Notes on a minibinder for an archaeal type III secretion system chaperone

Target sequence: MLNGEGEICLLIDKVASLLDEAGLKYVRQKDAIVMHWETDYFNDLTVVVLTSPDEKWLFMVAWLANVSEIPEESRLSLFYMLLKENFRQNGIKYGVDNDDTLFVSVETADTDLTTEEIKRYVLHLVNACDKFVEITKGT

Starting binder sequence: MFLAFLGDTRRFLLRRLRSSRSSLEAIAARAEEEPNSLAVVTAVAMLEILEDIDDDDDDEYEINRRR

The two are predicted to dock like this:
Amino acid sequence: MLNGEGEICLLIDKVASLLDEAGLKYVRQKDAIVMHWETDYFNDLTVVVLTSPDEKWLFMVAWLANVSEIPEESRLSLFYMLLKENFRQNGIKYGVDNDDTLFVSVETADTDLTTEEIKRYVLHLVNACDKFVEITKGT
Amino acid sequence: MFLAFLGDTRRFLLRRLRSSRSSLEAIAARAEEEPNSLAVVTAVAMLEILEDIDDDDDDEYEINRRR
């Protein structure tokens, strides 16, 4: 990605600049941005922001719980409710990674990002994480 | 449903990273074939974070609040 001065600017650096403009706090760890959030259910929700090597994708991810922490008899109900929630909510997904960790992600190929869009994406992710906790109480 | 307290996902994430290293390495090895997928990008990033993990005893980071 190029800025108007002909310099190559990495998408992750652009995202960091937008977070600064939004007044949101973060730290850089290698190629990642790490954010910490206090929410209704989390004292310290860790959000990891990443970009793809081809500079075409922005990812925001939170890992919440391992499947092994969920009683076996509740797993089918929980997974079904999360699949339905994927249909109900726009632009987020609940999932299970290859280590059986339940996560929530926001993924966008829109690299022409604004400060307001970044705020909206991260708040949406954070709210989806609290919604996950509410869903687990219903199973 | 019986979940452990979910109030602090940082320590959960760090423990997960340490116990999942070989799985993350297997996924990251697919970077030549699928370098841009969520699975590969997160695996590579987690391995890099794991290599730079500091001790927990003096973490200074700021927390965002929704209010």

The site on the chaperone centred on a sheet bearing target Val48, Leu50, Phe59 and Trp63, which the binder's two helices covered. The binder's N-terminal loop lay near target Ile70, and its tail ran along target His36 to Glu38. All structures and binding outcomes here were computed, and none was measured.

The first variant had isoleucine in place of Tyr61, methionine in place of Ile63 and alanine in place of Arg67. It came out level with the start in the prediction and was set aside. A hydrogen bond to target Asp44 and a salt bridge to target Asp40 disappeared, perhaps offset by the methionine reaching Asp44.

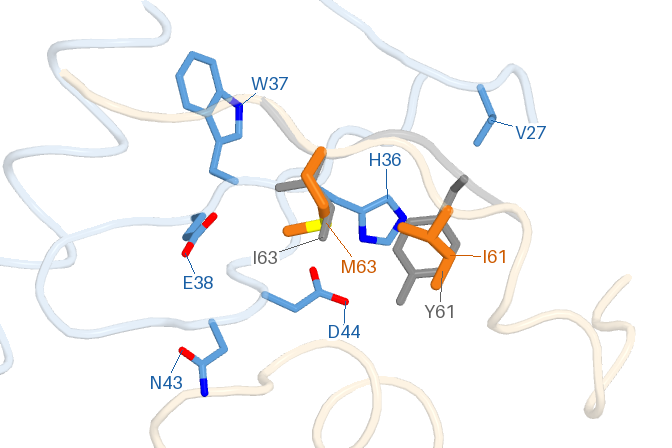
Methionine in place of Ile63 and isoleucine in place of Tyr61 near target His36 and Asp44, with old side chains gray, new ones orange and target residues blue. Here and below, any dashes link polar atoms that lie close in one sampled model; only those that persist from model to model count as bonds in the text.

Glutamine in place of Arg10, with methionine in place of Asp52, was computed to be unfavorable. Position 10 stayed marginal, while the methionine settled against target Gln29. These contacts did not explain the decline.

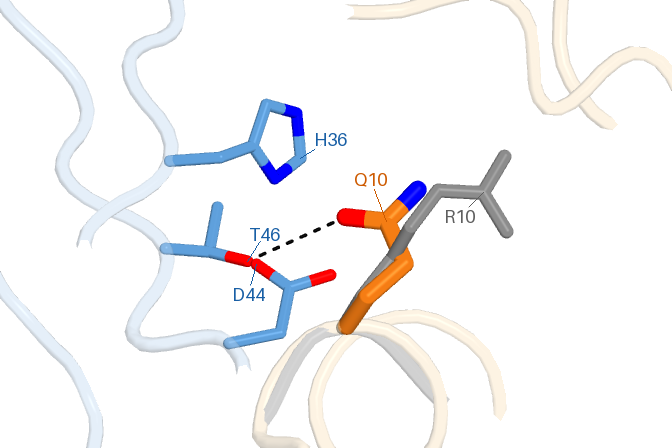
Glutamine in place of Arg10, beside target His36, Asp44 and Thr46.

Tyrosine in place of Ala4, methionine in place of Asn36 and serine in place of Tyr61 came out far behind in the prediction. The binder could not be placed reliably, so any cost of removing hydrogen bonds to target Asp54 and Asp44 remained conjecture.

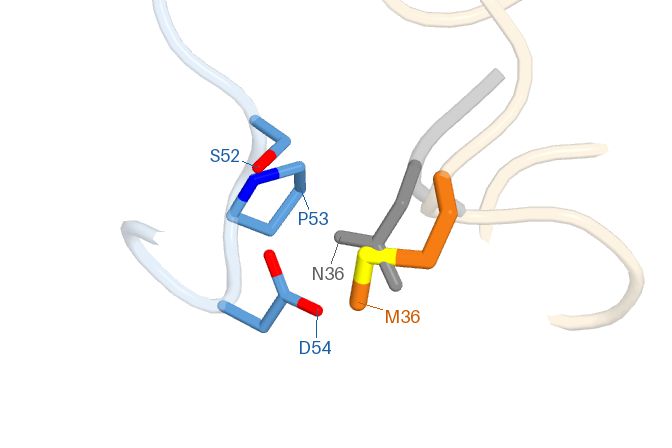
Methionine in place of Asn36, near target Ser52, Pro53 and Asp54.

With phenylalanine in place of both Leu13 and Leu38, and leucine in place of Arg66, the binder was predicted to bind more tightly and became the running best. Ring 13 added target Thr46 and Val48 to its Trp63 contact, and ring 38 spread to target Val61, Ser105 and Glu107. Fuller coverage of the sheet plausibly helped. In the tail, position 66 traded salt bridges with target Asp40 and Asp130 for a backbone hydrogen bond with target Glu38.

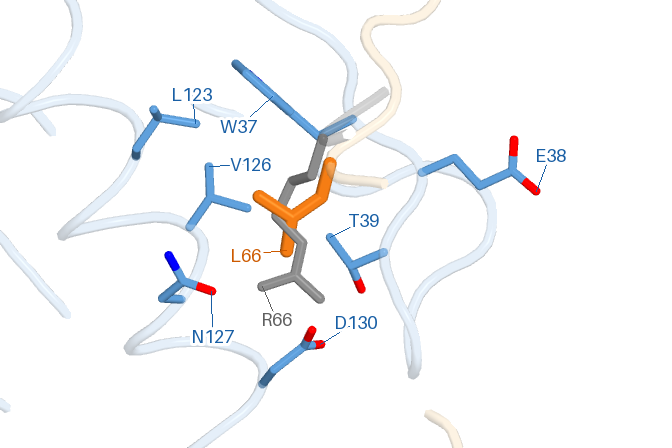
Leucine in place of Arg66, among target Glu38, Val126 and Asp130.

Alanine in place of Phe13, arginine in place of Asp52 and glutamine in place of Glu62 gave a variant inferior by the score. Alanine reached none of the ring's partners on the sheet, a likely cost, although position 52 also left target Lys30.

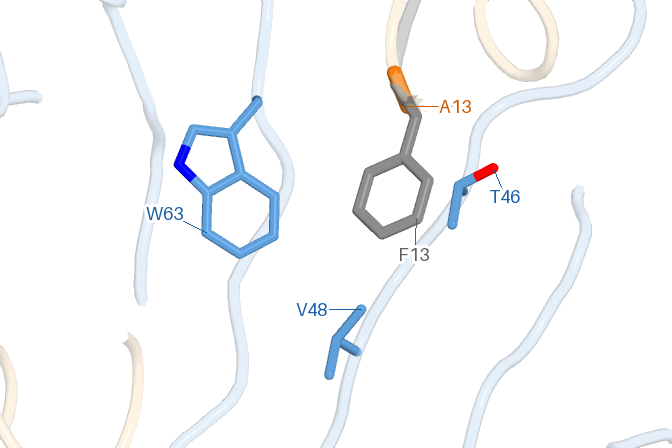
Alanine in place of Phe13, facing target Thr46, Val48 and Trp63.

Tyrosine in place of Ala4, leucine in place of Thr9 and isoleucine in place of Thr42 left the prediction about unchanged. Leucine lost the threonine's hydrogen bonds to the target backbone, while isoleucine added target Leu50 and Val61, possibly compensating. The tyrosine found no lasting partner.

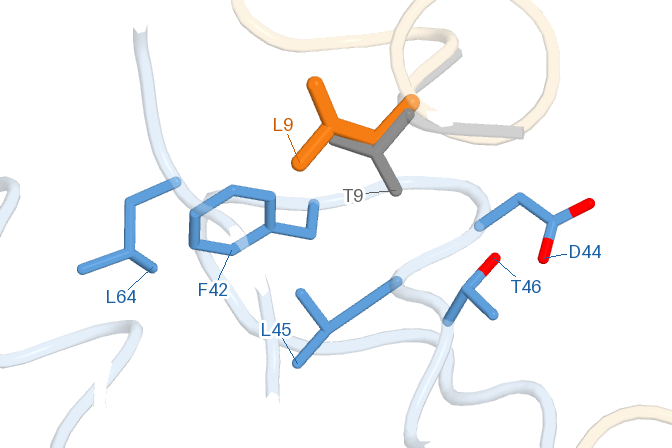
Leucine in place of Thr9, near target Phe42, Asp44 and Leu45.

Glutamate in place of Phe2, serine in place of Phe5 and aspartate in place of Leu66 were computed to be neutral together and were not kept. Serine gained a hydrogen bond to target Glu69, but position 2 left target Ile70 and Pro71, and the aspartate sat near the like charge of target Asp130.

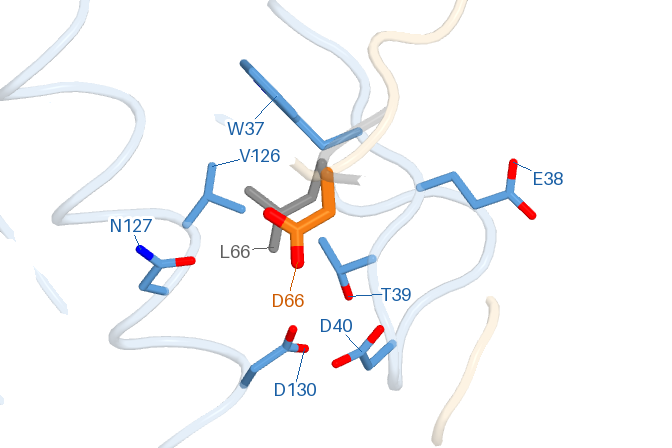
Aspartate in place of Leu66, near target Thr39, Val126 and Asp130.

Next came tyrosine in place of Arg16, valine in place of Thr42 and glutamate in place of Asp52. This variant came out ahead in the prediction and became the running best. The tyrosine, on the first helix, lay against target Trp63 and hydrogen-bonded to it, while valine added target Leu50. Both plausibly suited this largely nonpolar patch. Glutamate kept the contact with target Lys30.

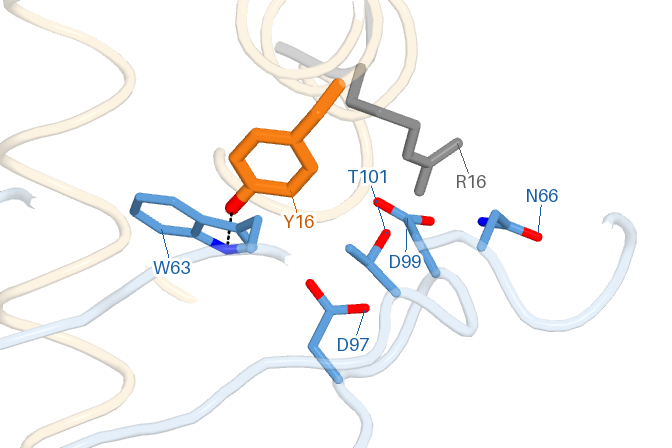
Tyrosine in place of Arg16, beside target Trp63 and Thr101.

Serine in place of Phe5, now with proline in place of Asp59, was computed to be favorable, and both were carried forward. Position 5 exchanged contact with target Ala65 for the hydrogen bond to target Glu69. Proline rested on target Val27 and Gln29, where the aspartate had held nothing, and may also have stiffened the tail.

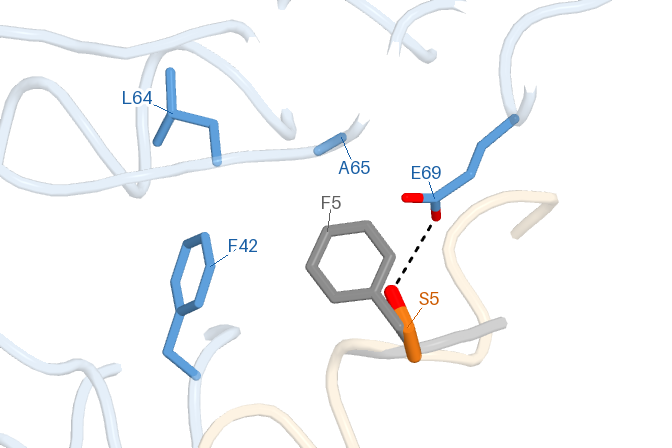
Serine in place of Phe5, near target Ala65 and Glu69.

A variant with phenylalanine in place of Pro59 and threonine in place of Ile63 was predicted to bind more weakly. The ring lost target Val27 and only grazed Gln29, and threonine lost target His36, suggesting a less snug tail.

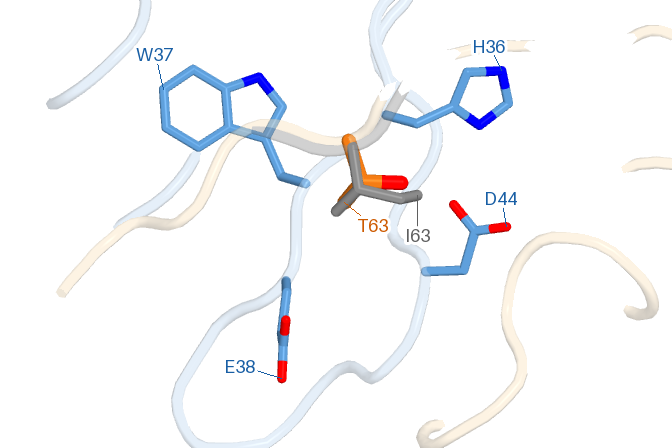
Threonine in place of Ile63, along target His36, Trp37 and Glu38.

Histidine in place of Ser23, tryptophan in place of Met46 and aspartate in place of Asn64 proved far inferior by the score. The first two kept their partners, while aspartate lost a side-chain hydrogen bond to the backbone of target His36. Unlike asparagine, it has no amide donor, but the contacts hardly explained so large a drop.

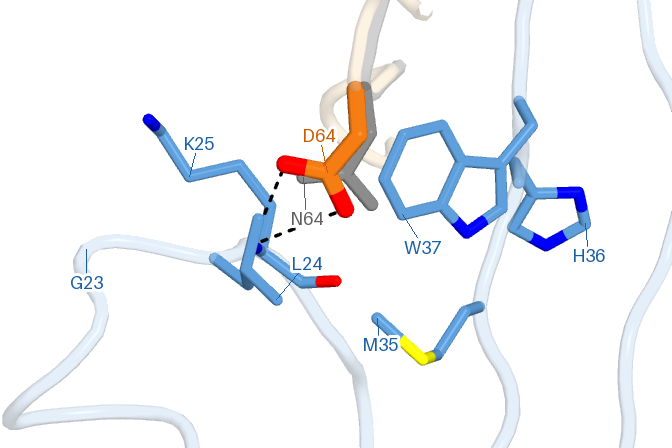
Aspartate in place of Asn64, near target Lys25, His36 and Trp37.

Valine in place of both Ser20 and Ala45 came out behind in the prediction. Position 20 offered target Asp99 a nonpolar group instead of a hydrogen bond, and position 45 extended beyond target Leu50 to Asp31 and Ala32. Covering carboxylates with hydrocarbon may have been costly.

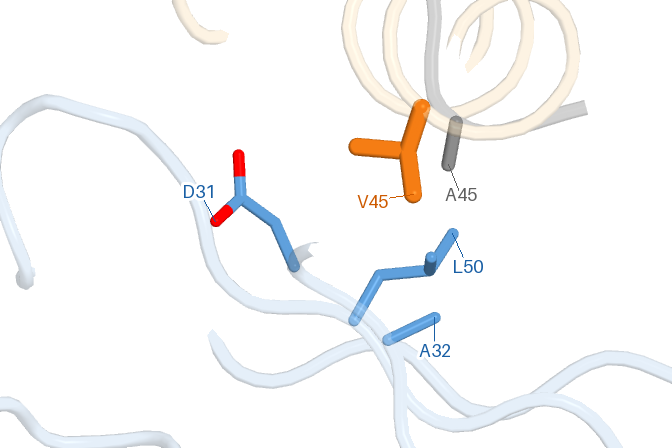
Valine in place of Ala45, beside target Asp31, Ala32 and Leu50.

Isoleucine in place of Phe12, glutamate in place of Tyr61 and glutamine in place of Arg67 were computed to be unfavorable. Each gave something up: position 12 most of its packing on target Trp63 to Ala65, position 61 its hold on target His36 and Asp44, and position 67 its salt bridge to target Asp40.

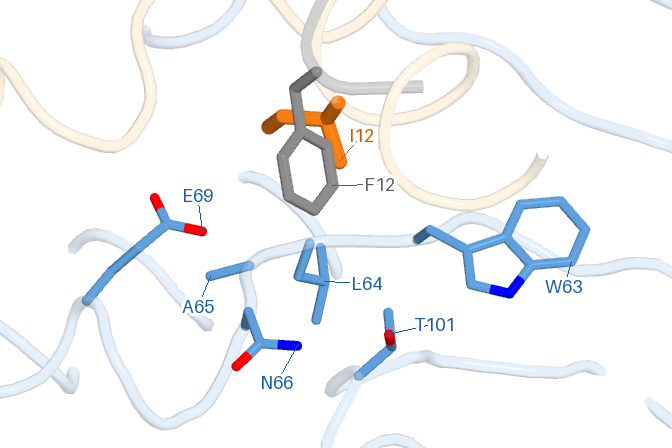
Isoleucine in place of Phe12, near target Trp63, Leu64 and Ala65.

With glutamine in place of Phe13, arginine in place of Tyr61 and serine in place of Ile63, the binder was predicted to bind far more weakly. New polar contacts, including a salt bridge to target Asp44, apparently could not make up for packing lost at target Thr46 and Trp37.

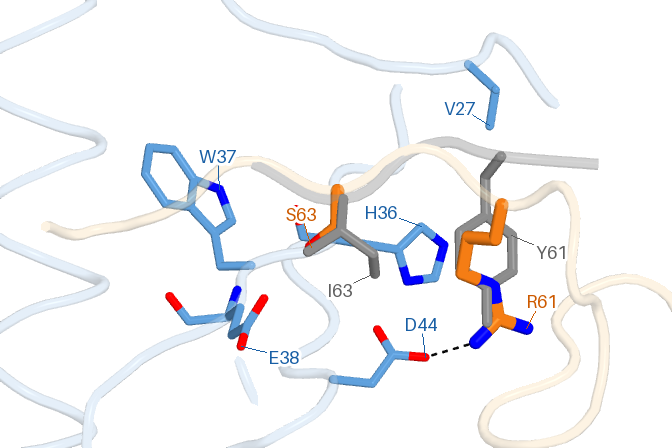
Serine in place of Ile63 and arginine in place of Tyr61, near target His36, Trp37 and Asp44.

Glutamine in place of Phe2, serine in place of Asn64 and histidine in place of Arg65 roughly tied with the running best in the prediction. Position 2 disengaged and the salt bridge to target Glu38 became a hydrogen bond. Serine preserved the backbone pairing with target His36 and Glu38, which may have sufficed.

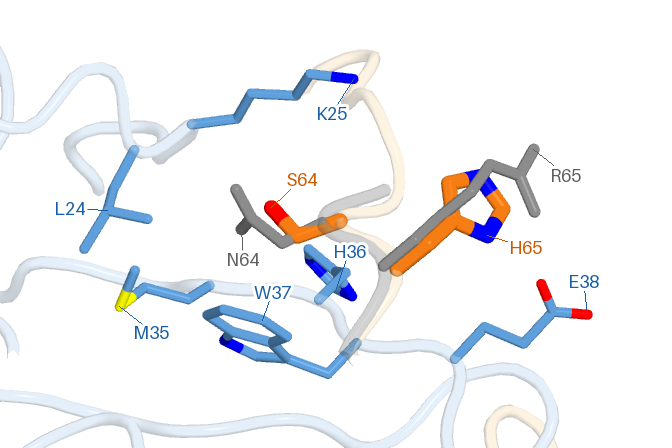
Serine in place of Asn64 and histidine in place of Arg65, along target Lys25, His36 and Glu38.

Leucine in place of Met1, valine in place of Leu3 and methionine in place of Tyr16 made little computed difference and were not adopted. Methionine still covered target Trp63 and Thr101, hinting that the tyrosine's hydrogen bond was dispensable. The N-terminus gained target Pro71 and lost Phe132.

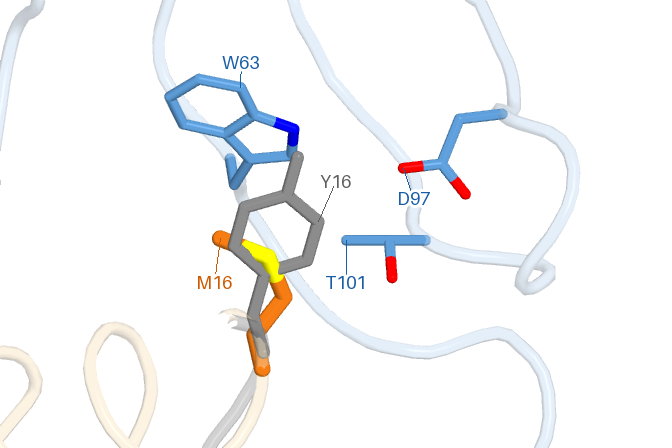
Methionine in place of Tyr16, beside target Trp63 and Thr101.

Arginine in place of Val41, phenylalanine in place of Val42 and aspartate in place of Glu52 were computed to be strongly unfavorable. Both former valine positions lost target Leu50, the arginine also left target Phe59, and the shorter acid lost its hydrogen bond to target Gln29. A charge probably fitted this hydrophobic face poorly.

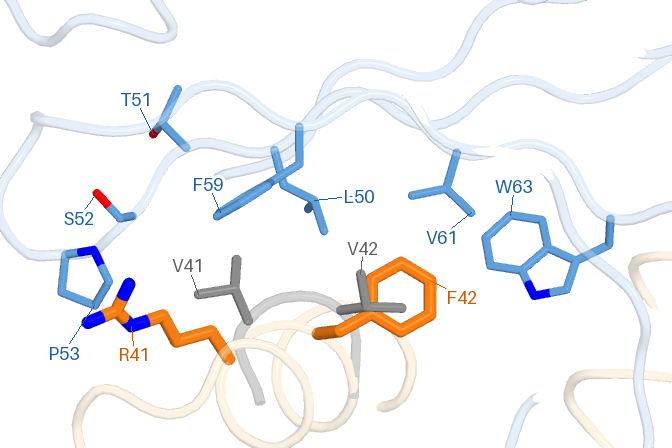
Arginine in place of Val41 and phenylalanine in place of Val42, near target Leu50, Phe59 and Trp63.

The best design overall was the variant that introduced Ser5 with Pro59, retaining Phe13, Tyr16, Phe38, Val42, Glu52 and Leu66. It came out far ahead of the start in the prediction, with a confidently modelled interface.

Final binder sequence: MFLASLGDTRRFFLRYLRSSRSSLEAIAARAEEEPNSFAVVVAVAMLEILEEIDDDDDPEYEINRLR

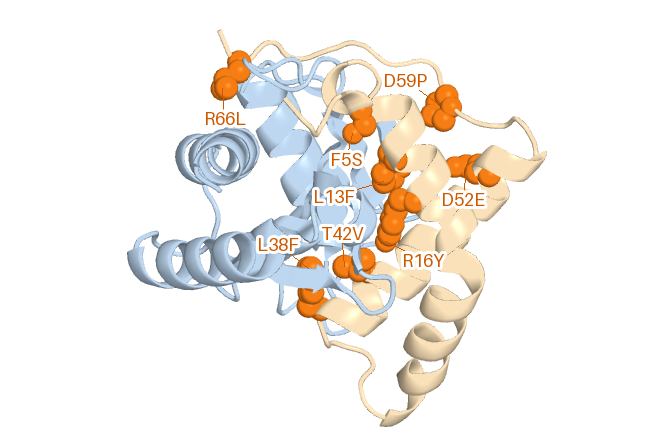
The final complex, with the target pale blue, the binder pale orange and side chains that differ from the start as orange spheres.

Because replacements came in groups, individual preferences remained inferences. The predictions favored aromatic rings at binder positions 12, 13 and 38 over the target's sheet, tyrosine or methionine at 16 against target Trp63, and compact side chains at 41, 42 and 45 around target Leu50. At the edges they favored serines at 5 and 20 facing target Glu69 and Asp99, and glutamate at 52. In the tail they favored proline at 59, a nonpolar side chain at 63, and backbone pairing through 64 and 66. They went against variants that shrank the rings at 12 or 13, made 63 polar, enlarged 41, 45 or 46, or put aspartate at 64.